# Reading a nanobody interface on a YD repeat-containing protein

The surface this nanobody covers is a patch of strands and loops on a YD repeat-containing protein from Prevotella sp. ne3005, possibly one domain of it. The patch mixes aliphatic and aromatic side chains with charged residues and accessible backbone.

Target sequence: MEMKKVFMTWVLLAVVGSGMAQKKYHDMEVNEVKGPVKSVTMKNWGKPIVTYISPEGKMECEKMSDAVYDENGYLQSIVTQIGGKRTITHTTFIWENGRVKTQIATRKNKKVITNNVYDDRGILVRQIIETDGNEVTYDFYDIQLDDHGNWTSRKTKVAGIEIIYPRTIQYY

Starting nanobody: QVQLQESGGGLVQAGGSLRLSCAASGSDYEPIAMGWYRQAPGKQREFVAISTMPSPRYAGSVKGRFTISRDNAKNTVYLQMNSLEPEDTAVYYCNVVVLDKNYWGQGTQVTVSA

Backbone model:
Amino acid sequence: MEMKKVFMTWVLLAVVGSGMAQKKYHDMEVNEVKGPVKSVTMKNWGKPIVTYISPEGKMECEKMSDAVYDENGYLQSIVTQIGGKRTITHTTFIWENGRVKTQIATRKNKKVITNNVYDDRGILVRQIIETDGNEVTYDFYDIQLDDHGNWTSRKTKVAGIEIIYPRTIQYY
Amino acid sequence: QVQLQESGGGLVQAGGSLRLSCAASGSDYEPIAMGWYRQAPGKQREFVAISTMPSPRYAGSVKGRFTISRDNAKNTVYLQMNSLEPEDTAVYYCNVVVLDKNYWGQGTQVTVSA
């Protein structure tokens, strides 16, 4: 049921327009990007990792497998293998208002729940991590945006250490 | 619960090399950062190098001479120290960050003689 704001005056045209205006998949939102994004590159321990995003909104990345989507193209779960063969992570996604609200990751019998907080622009500004009855908060600051409103650098501070997250975004 | 096993220190003449190792165990979570600090007698502990996202970082005084690397399969971080100078003499402490907590090794002595 893909009803835009149709309301009796401007209508139910939404479904109509637009199989062309809607993406079949919503992995851009998982990657926190909008607009005509072709790829996102981040470094993982000095090595670049590239996530490609198809015109239909579906991501592909070397270390990701077993993606499961709902009938509306929202990612429900995925498997990742980052940090070597012993670090297989199963992640499930809870969506709210077209954004990822919560990620539940399981690795080696441990569960990590990440709750995402977005500002009024839809930029992720905080993650609240719950694990083993403990709660840790990461606040993002010094968030640099490009001309499409996508972040290209952000920082957090963990245990007195500033961590810098640069990424490069390529557009169609 | 994180335990750190440091090794590789010792006595070396100026211009020489040493390689420090620090193996982390006992954590159910991957470290966010692994690195080294050092403390010379009578001085404050100072940053040396850290392996974290996105790329390693170094103190200016060691850049170009020291290289940090990480073996994720062993949860081990290494510090290759080349072109050692007497000013590098210190106790070197492994630092590992898991979630929001710092963990510290017991320290390993590095002594660089003139």

No experiment stands behind what follows: structures and binding outcomes alike are predictions. Numbering runs sequentially along each chain, not by an antibody scheme, and residues are the binder's unless labelled as the target's. Each mutant is built on, and compared with, the best design so far, called the incumbent.

## Mutant 1

Q: With P to W at position 54 (CDR2) and D to G at position 100 (CDR3), is the nanobody predicted to bind more tightly or more loosely?

A: Neither; predicted affinity roughly matches the starting design, which stays. P54 rests on target I164 and P166, whereas the larger W54 reaches target Y165 and P166. G100, lacking a side chain, gives up most of the contact with target V136. The binder also repositions, so a gain and a loss may be cancelling.

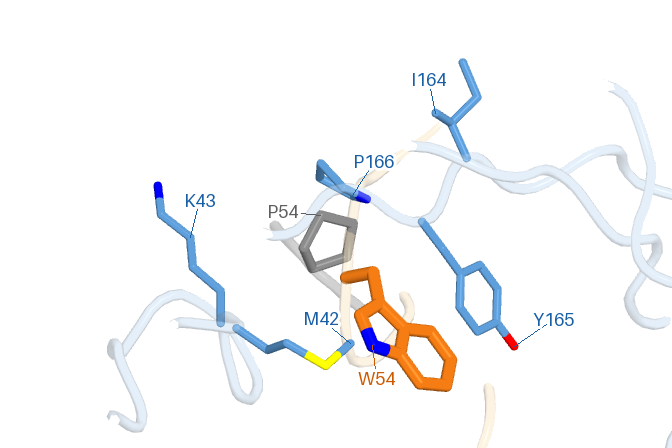
P to W at position 54 near target I164, Y165 and P166, with the old side chain gray, the new one orange and target residues blue. In every panel, a dashed line is a polar contact in that particular model; only those that persist from model to model count as bonds in the text.

## Mutant 2

Q: Is there any binding benefit from D to E at position 100?

A: None; it is a predicted liability and is dropped. D100 lies against target V136. The longer E100 adds target Y138 and V158, plus a hydrogen bond to the backbone of target A159. These gains do not explain the result, though pushing a charge among hydrophobic groups may cost more than it earns.

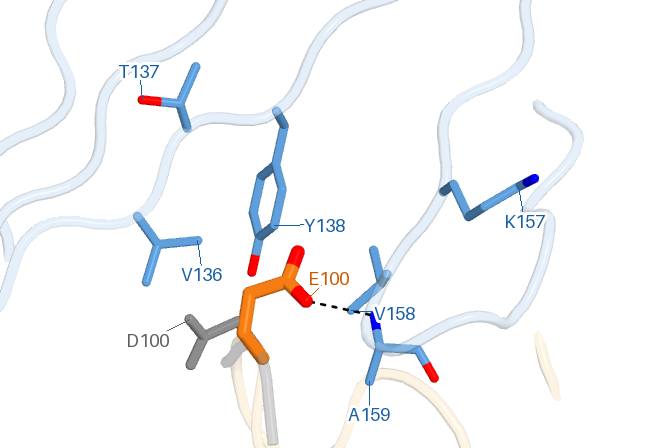
D to E at position 100, with target V136, Y138, V158 and A159.

## Mutant 3

Q: Would P to W at position 54 with R to N at position 57, both in CDR2, bind less well than the incumbent?

A: No, it is predicted to bind better and becomes the incumbent. W54 trades target I164 and P166 for Y165. N57 keeps the arginine's hydrogen bond to the backbone of target E162 and adds contact with target I161. As the binder resettles, framework F47 also meets target I161, and M53 forms a backbone hydrogen bond with target W45. A closer fit of CDR2 is plausible, but neither mutation can take sole credit.

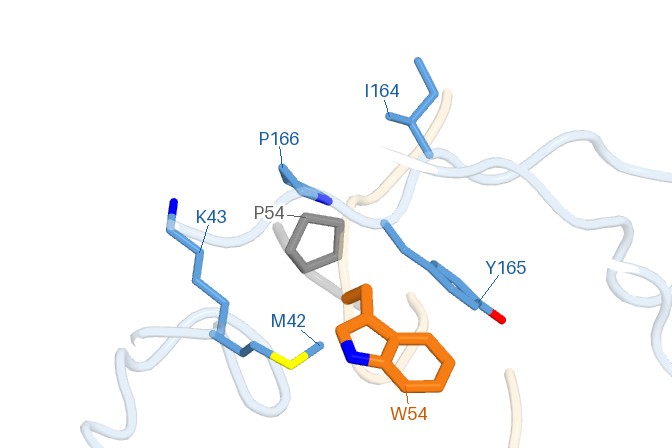
P to W at position 54, beside target I164, Y165 and P166.

## Mutant 4

Q: Do E to D at position 30 (CDR1) and N to D at position 102 (CDR3) tighten or loosen binding?

A: Neither; predicted affinity is about level, and the incumbent stands. The shorter D30 preserves the salt bridge to target R107, and residue 102 only grazes target A159 in either form. D100 slips off target V136 without evident cost.

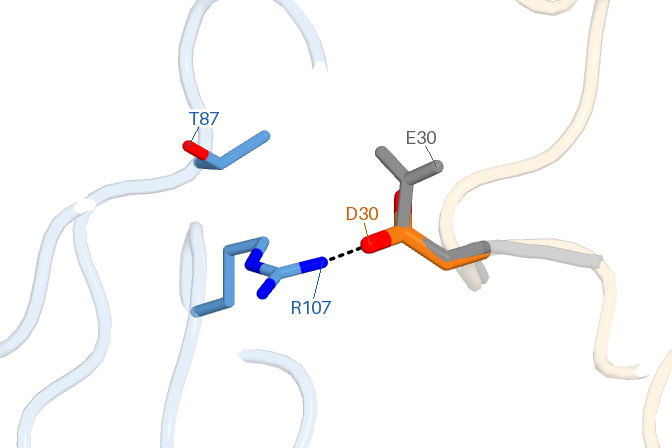
E to D at position 30, near target T87 and R107.

## Mutant 5

Q: Does binding gain from Y to F at position 29 (CDR1) together with D to N at position 100?

A: No, the pair is a predicted liability and is set aside. Without the hydroxyl, F29 loses the hydrogen bonds to target T131 and D132, though it still lies against target K110 and V112. N100 keeps contact with target V136. The binder moves, and the D28 salt bridge switches from target K110 to K108. Either mutation could be responsible.

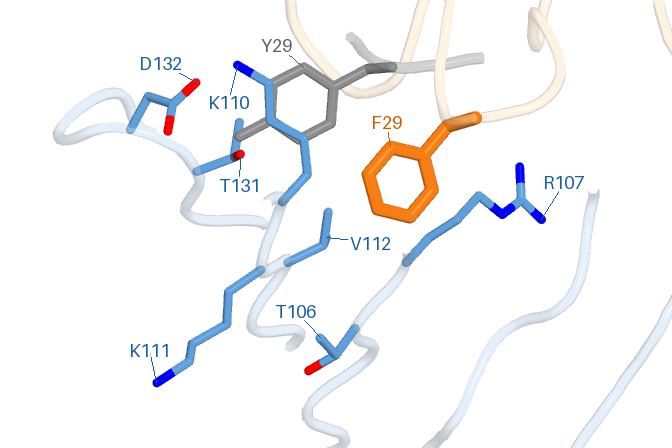
Y to F at position 29, among target K110, V112, T131 and D132.

## Mutant 6

Q: Would N to Q at position 102 weaken binding?

A: Yes, the prediction is far worse, so N102 stays. N102 only skims target A159, while the longer Q102 hydrogen-bonds to its backbone and reaches target I161. But the binder shifts, pulling I32 off target V158 and F47 off target I161. The local gain seems to cost the wider hydrophobic fit.

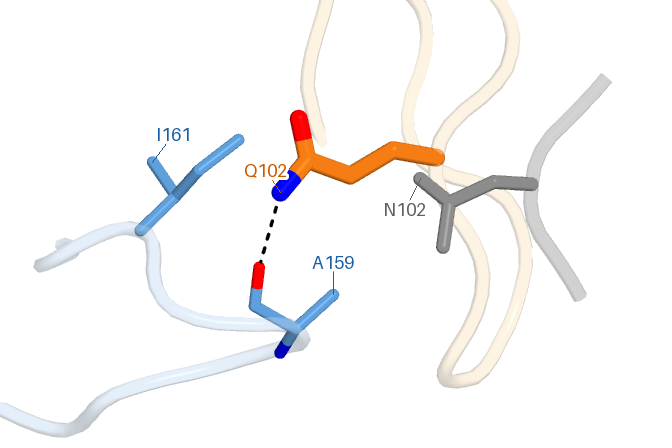
N to Q at position 102, with target A159 and I161.

## Mutant 7

Q: Is a mutant with W to F at position 54 and N to E at position 57 a tighter or a looser binder?

A: Looser, as modelled, and it is discarded. F54 keeps target Y165 and adds target M42 and P166. E57 moves to target I164, giving up target I161 and the backbone bond to target E162. F47 and I50 also leave target I161 as the binder shifts. Uncovering that isoleucine may be the cost, though the mutations are not separated.

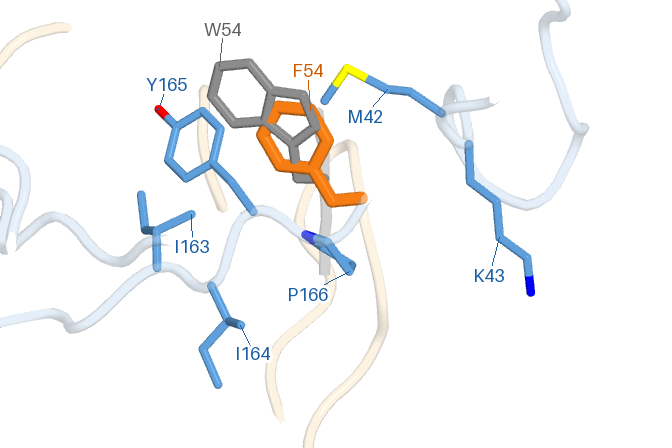
W to F at position 54, near target M42, Y165 and P166.

## Mutant 8

Q: Any binding benefit from A to V at position 33, in CDR1?

A: None; it is a large predicted liability, and A33 stays. The alanine just brushes target W45 and V158, whereas valine presses against target V158. The binder is displaced: F47 and I50 lose target I161, and S55 loses its hydrogen bond to the backbone of target I164. There appears to be little room for a branched side chain.

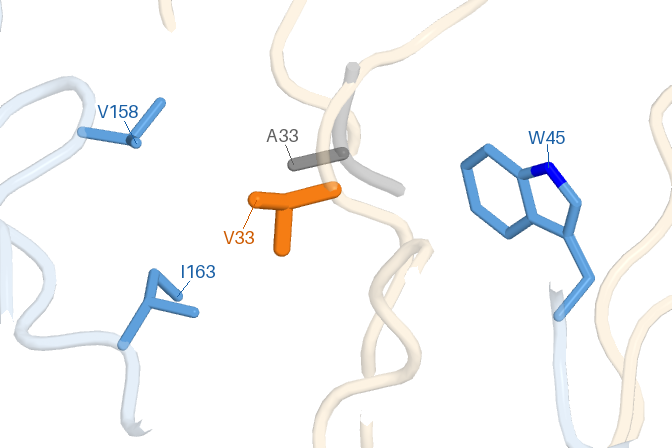
A to V at position 33, with target W45, V158 and I163.

## Mutant 9

Q: Would I to L at position 50 and S to L at position 51, in CDR2, bind less well?

A: Yes, less well by prediction, so neither is kept. L50 touches target I161 as the isoleucine does. L51 leans on target W45, which the serine hardly reaches. The binder moves and Y29 loses some contact with target D132, but the contacts offer no clear cause.

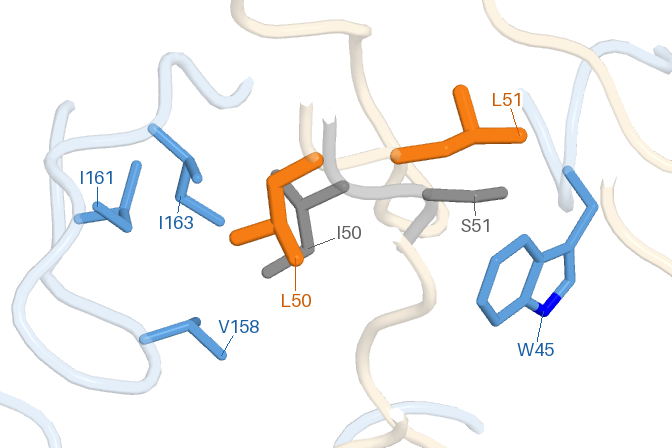
I to L at position 50 and S to L at position 51, near target W45 and I161.

## Mutant 10

Q: Does Y to Q at position 29 make binding tighter or looser?

A: Neither; predicted affinity is about the same, and Y29 stays. The tyrosine lies against target K110 and V112 and hydrogen-bonds to target T131 and D132. Glutamine only grazes this area, and the D28 salt bridge to target K110 goes too. These contacts apparently matter less than they look, so the missing hydroxyl is not enough to explain mutant 5.

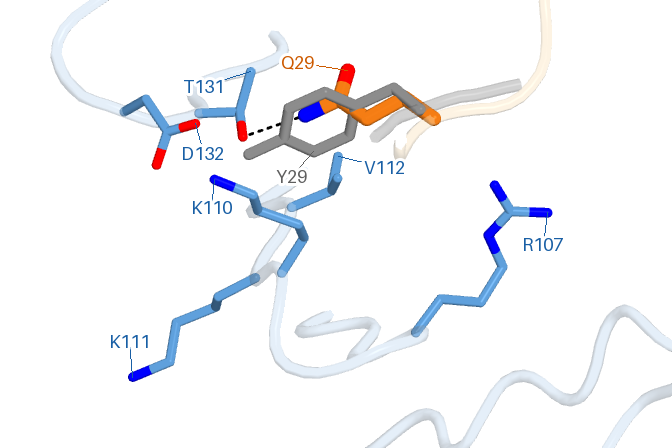
Y to Q at position 29, among target K110, V112, T131 and D132.

## Mutant 11

Q: Is there a benefit from I to M at position 32 (CDR1) with D to Y at position 100?

A: No, predicted binding is far worse, and the incumbent holds. I32 sits against target V158, but the flexible M32 leaves it. Y100 spreads beyond target V136 to target I129 and Y138, while the binder moves and D28 loses target K110. The vacated valine, the added bulk or both could be at fault.

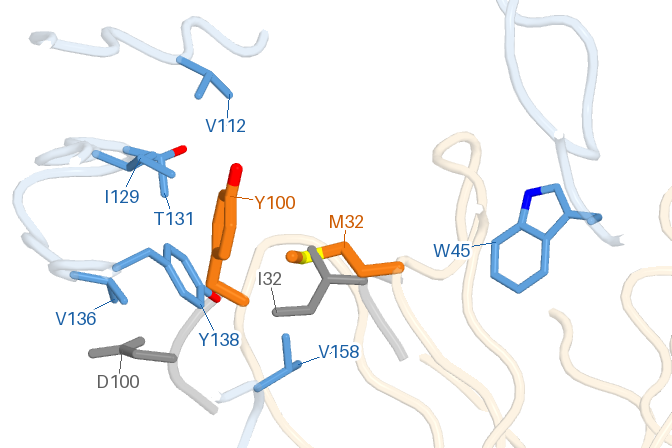
I to M at position 32 and D to Y at position 100, with target I129, V136, Y138 and V158.

## Mutant 12

Q: Would M to V at position 53 (CDR2) and L to F at position 99 (CDR3) bind less well?

A: No, this mutant is predicted to bind better and takes over as incumbent. V53 keeps the methionine's packing and backbone hydrogen bond with target W45. L99 rests only on target T131, whereas the F99 ring spans target I129 through T131 and N134 through V136. That broader coverage is the likelier explanation, although V53 may contribute.

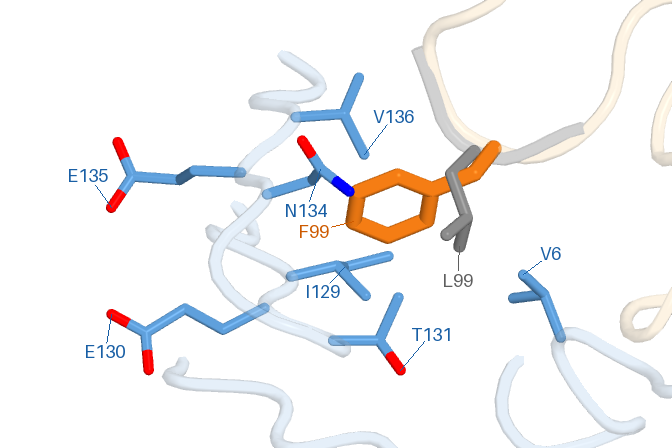
L to F at position 99, over target I129, T131, N134 and V136.

## Mutant 13

Q: Is binding tighter or looser with D to E at position 28 and I to N at position 32, both in CDR1?

A: Neither; the prediction matches the incumbent, which remains. E28 keeps the salt bridge to target K110. N32 exchanges hydrophobic contact with target Y138 and V158 for a hydrogen bond to that tyrosine. Meanwhile T52 meets target V158 and W54 meets target Y138, perhaps compensating.

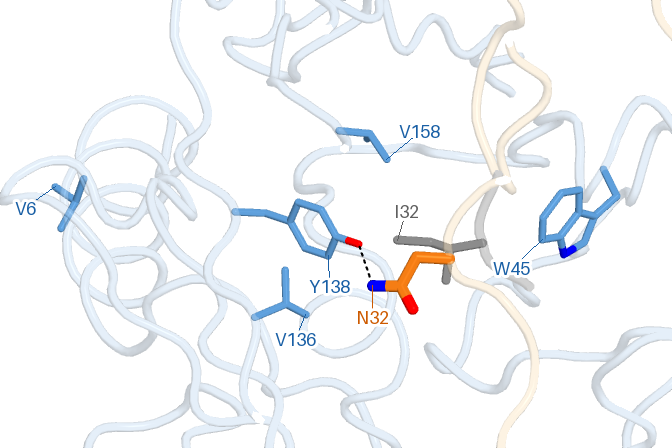
I to N at position 32, beside target Y138 and V158.

## Mutant 14

Q: Any binding benefit from F to Y at position 99?

A: Yes, a predicted benefit, and this is the new incumbent. The ring keeps target I129, T131 and V136, leaves target E130, N134 and E135, and gains target V112. No hydrogen bond appears for the added hydroxyl, and Y29 loses its bond to target T131. The gain may instead come from seating the ring on a more hydrophobic patch.

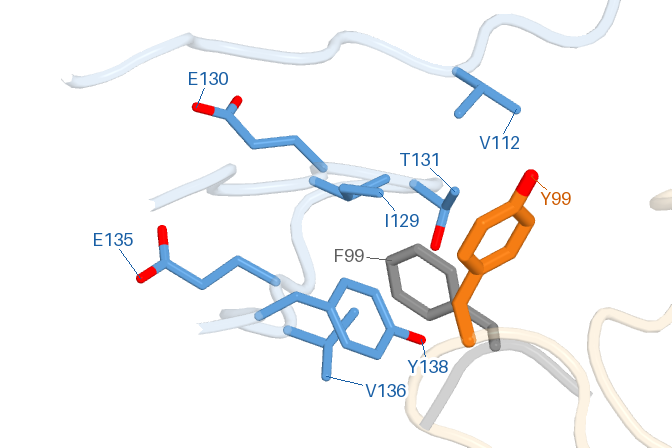
F to Y at position 99, with target V112, I129, T131 and V136.

## Mutant 15

Q: Would N to W at position 57 and K to Q at position 101 (CDR3) bind less well?

A: Yes, far less well by prediction, and both are dropped. W57 lies against target I161 and I164 but loses the hydrogen bond to the backbone of target E162. K101 only grazes target N134, and Q101 has no lasting contact. Position 57 is the likelier cause, since mutant 7 also loses this bond, but neither mutant isolates it.

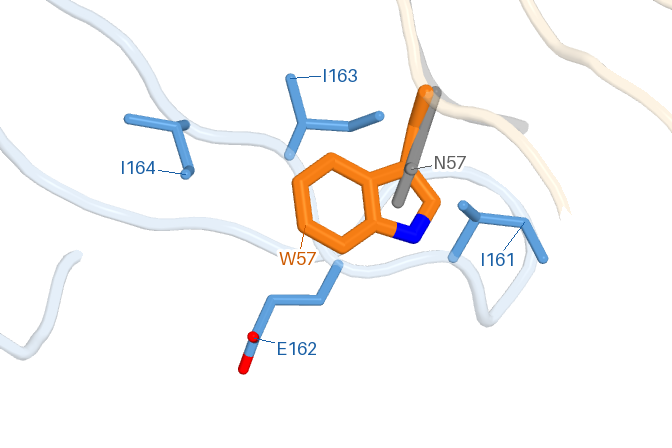
N to W at position 57, alongside target I161, E162 and I164.

## Mutant 16

Q: Do Y to Q at position 29 and E to Y at position 30 give a tighter or a looser binder?

A: Much looser, as computed, so the incumbent stays. Y29 covers target K110, V112, T131 and D132, and E30 lies just within reach of target R107. Neither replacement holds on to the target, and D28 loses target K110 as the binder shifts. Q29 alone is tolerated in mutant 10, which points toward Y30 or the combination, though the incumbent has changed since.

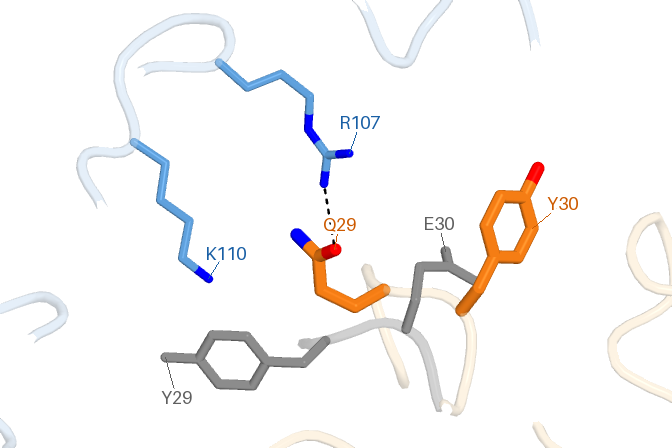
Y to Q at position 29 and E to Y at position 30 near target R107 and K110, with the old binder laid onto the new pose.

## Mutant 17

Q: Does binding benefit from M to V at position 34 (CDR1) and S to F at position 55 (CDR2)?

A: No, the pair is a large predicted liability and is not kept. V34 contacts target W45 more fully than methionine does. F55 lies against target I164 but cannot replace the serine's hydrogen bond to that residue's backbone. Y29 also loses target V112, T131 and D132. Either mutation might disturb the fit.

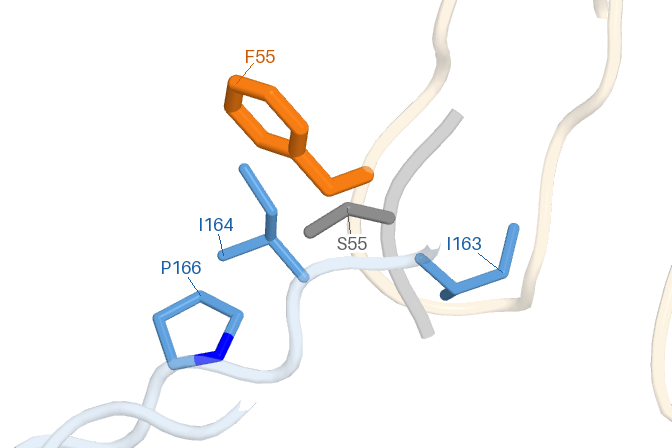
S to F at position 55, near target I163, I164 and P166.

## The resulting design

The best design is mutant 14, carrying V53, W54, N57 and Y99. It is predicted to bind far better than the start, with a confidently modelled interface.

Final sequence: QVQLQESGGGLVQAGGSLRLSCAASGSDYEPIAMGWYRQAPGKQREFVAISTVWSPNYAGSVKGRFTISRDNAKNTVYLQMNSLEPEDTAVYYCNVVVYDKNYWGQGTQVTVSA

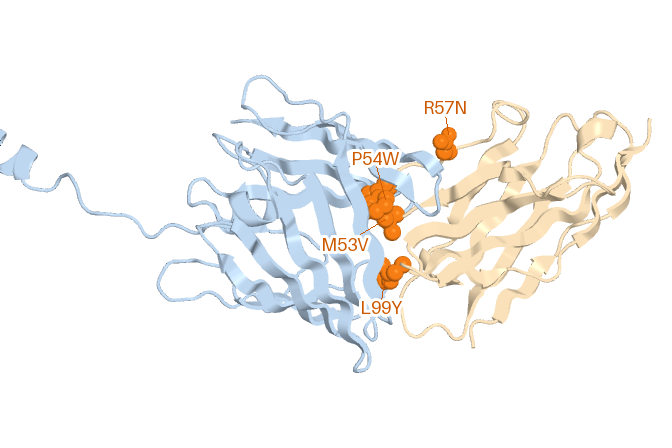
The whole final complex, with the target pale blue, the binder pale orange and the side chains that differ from the start as orange spheres.

## What this target wants

The predictions favor aromatic side chains on two patches: tyrosine at position 99 over target V112, I129, T131 and V136, and tryptophan at position 54 against target T156, V158, I163 and Y165. Only the step from F99 to Y99 shows a predicted gain in isolation.

They also favor hydrophobic F47 and I50 on target I161, and small polar S55 and N57 bonding to the backbone of target I164 and E162. V53 holds target W45 through both backbone and side chain. In CDR1, D28 pairs with target K110, Y29 bonds to target D132 and I32 covers target Y138 and V158, though each can be replaced in some setting at little predicted cost.

The changes to avoid are extra bulk at position 33, glutamate at 100 and glutamine at 102. Large rings at 30, 55, 57 and 100 are suspect too, though seen only alongside other mutations. A new local contact is generally a poor trade in these models when it pulls the binder off target I161 or the neighboring backbone.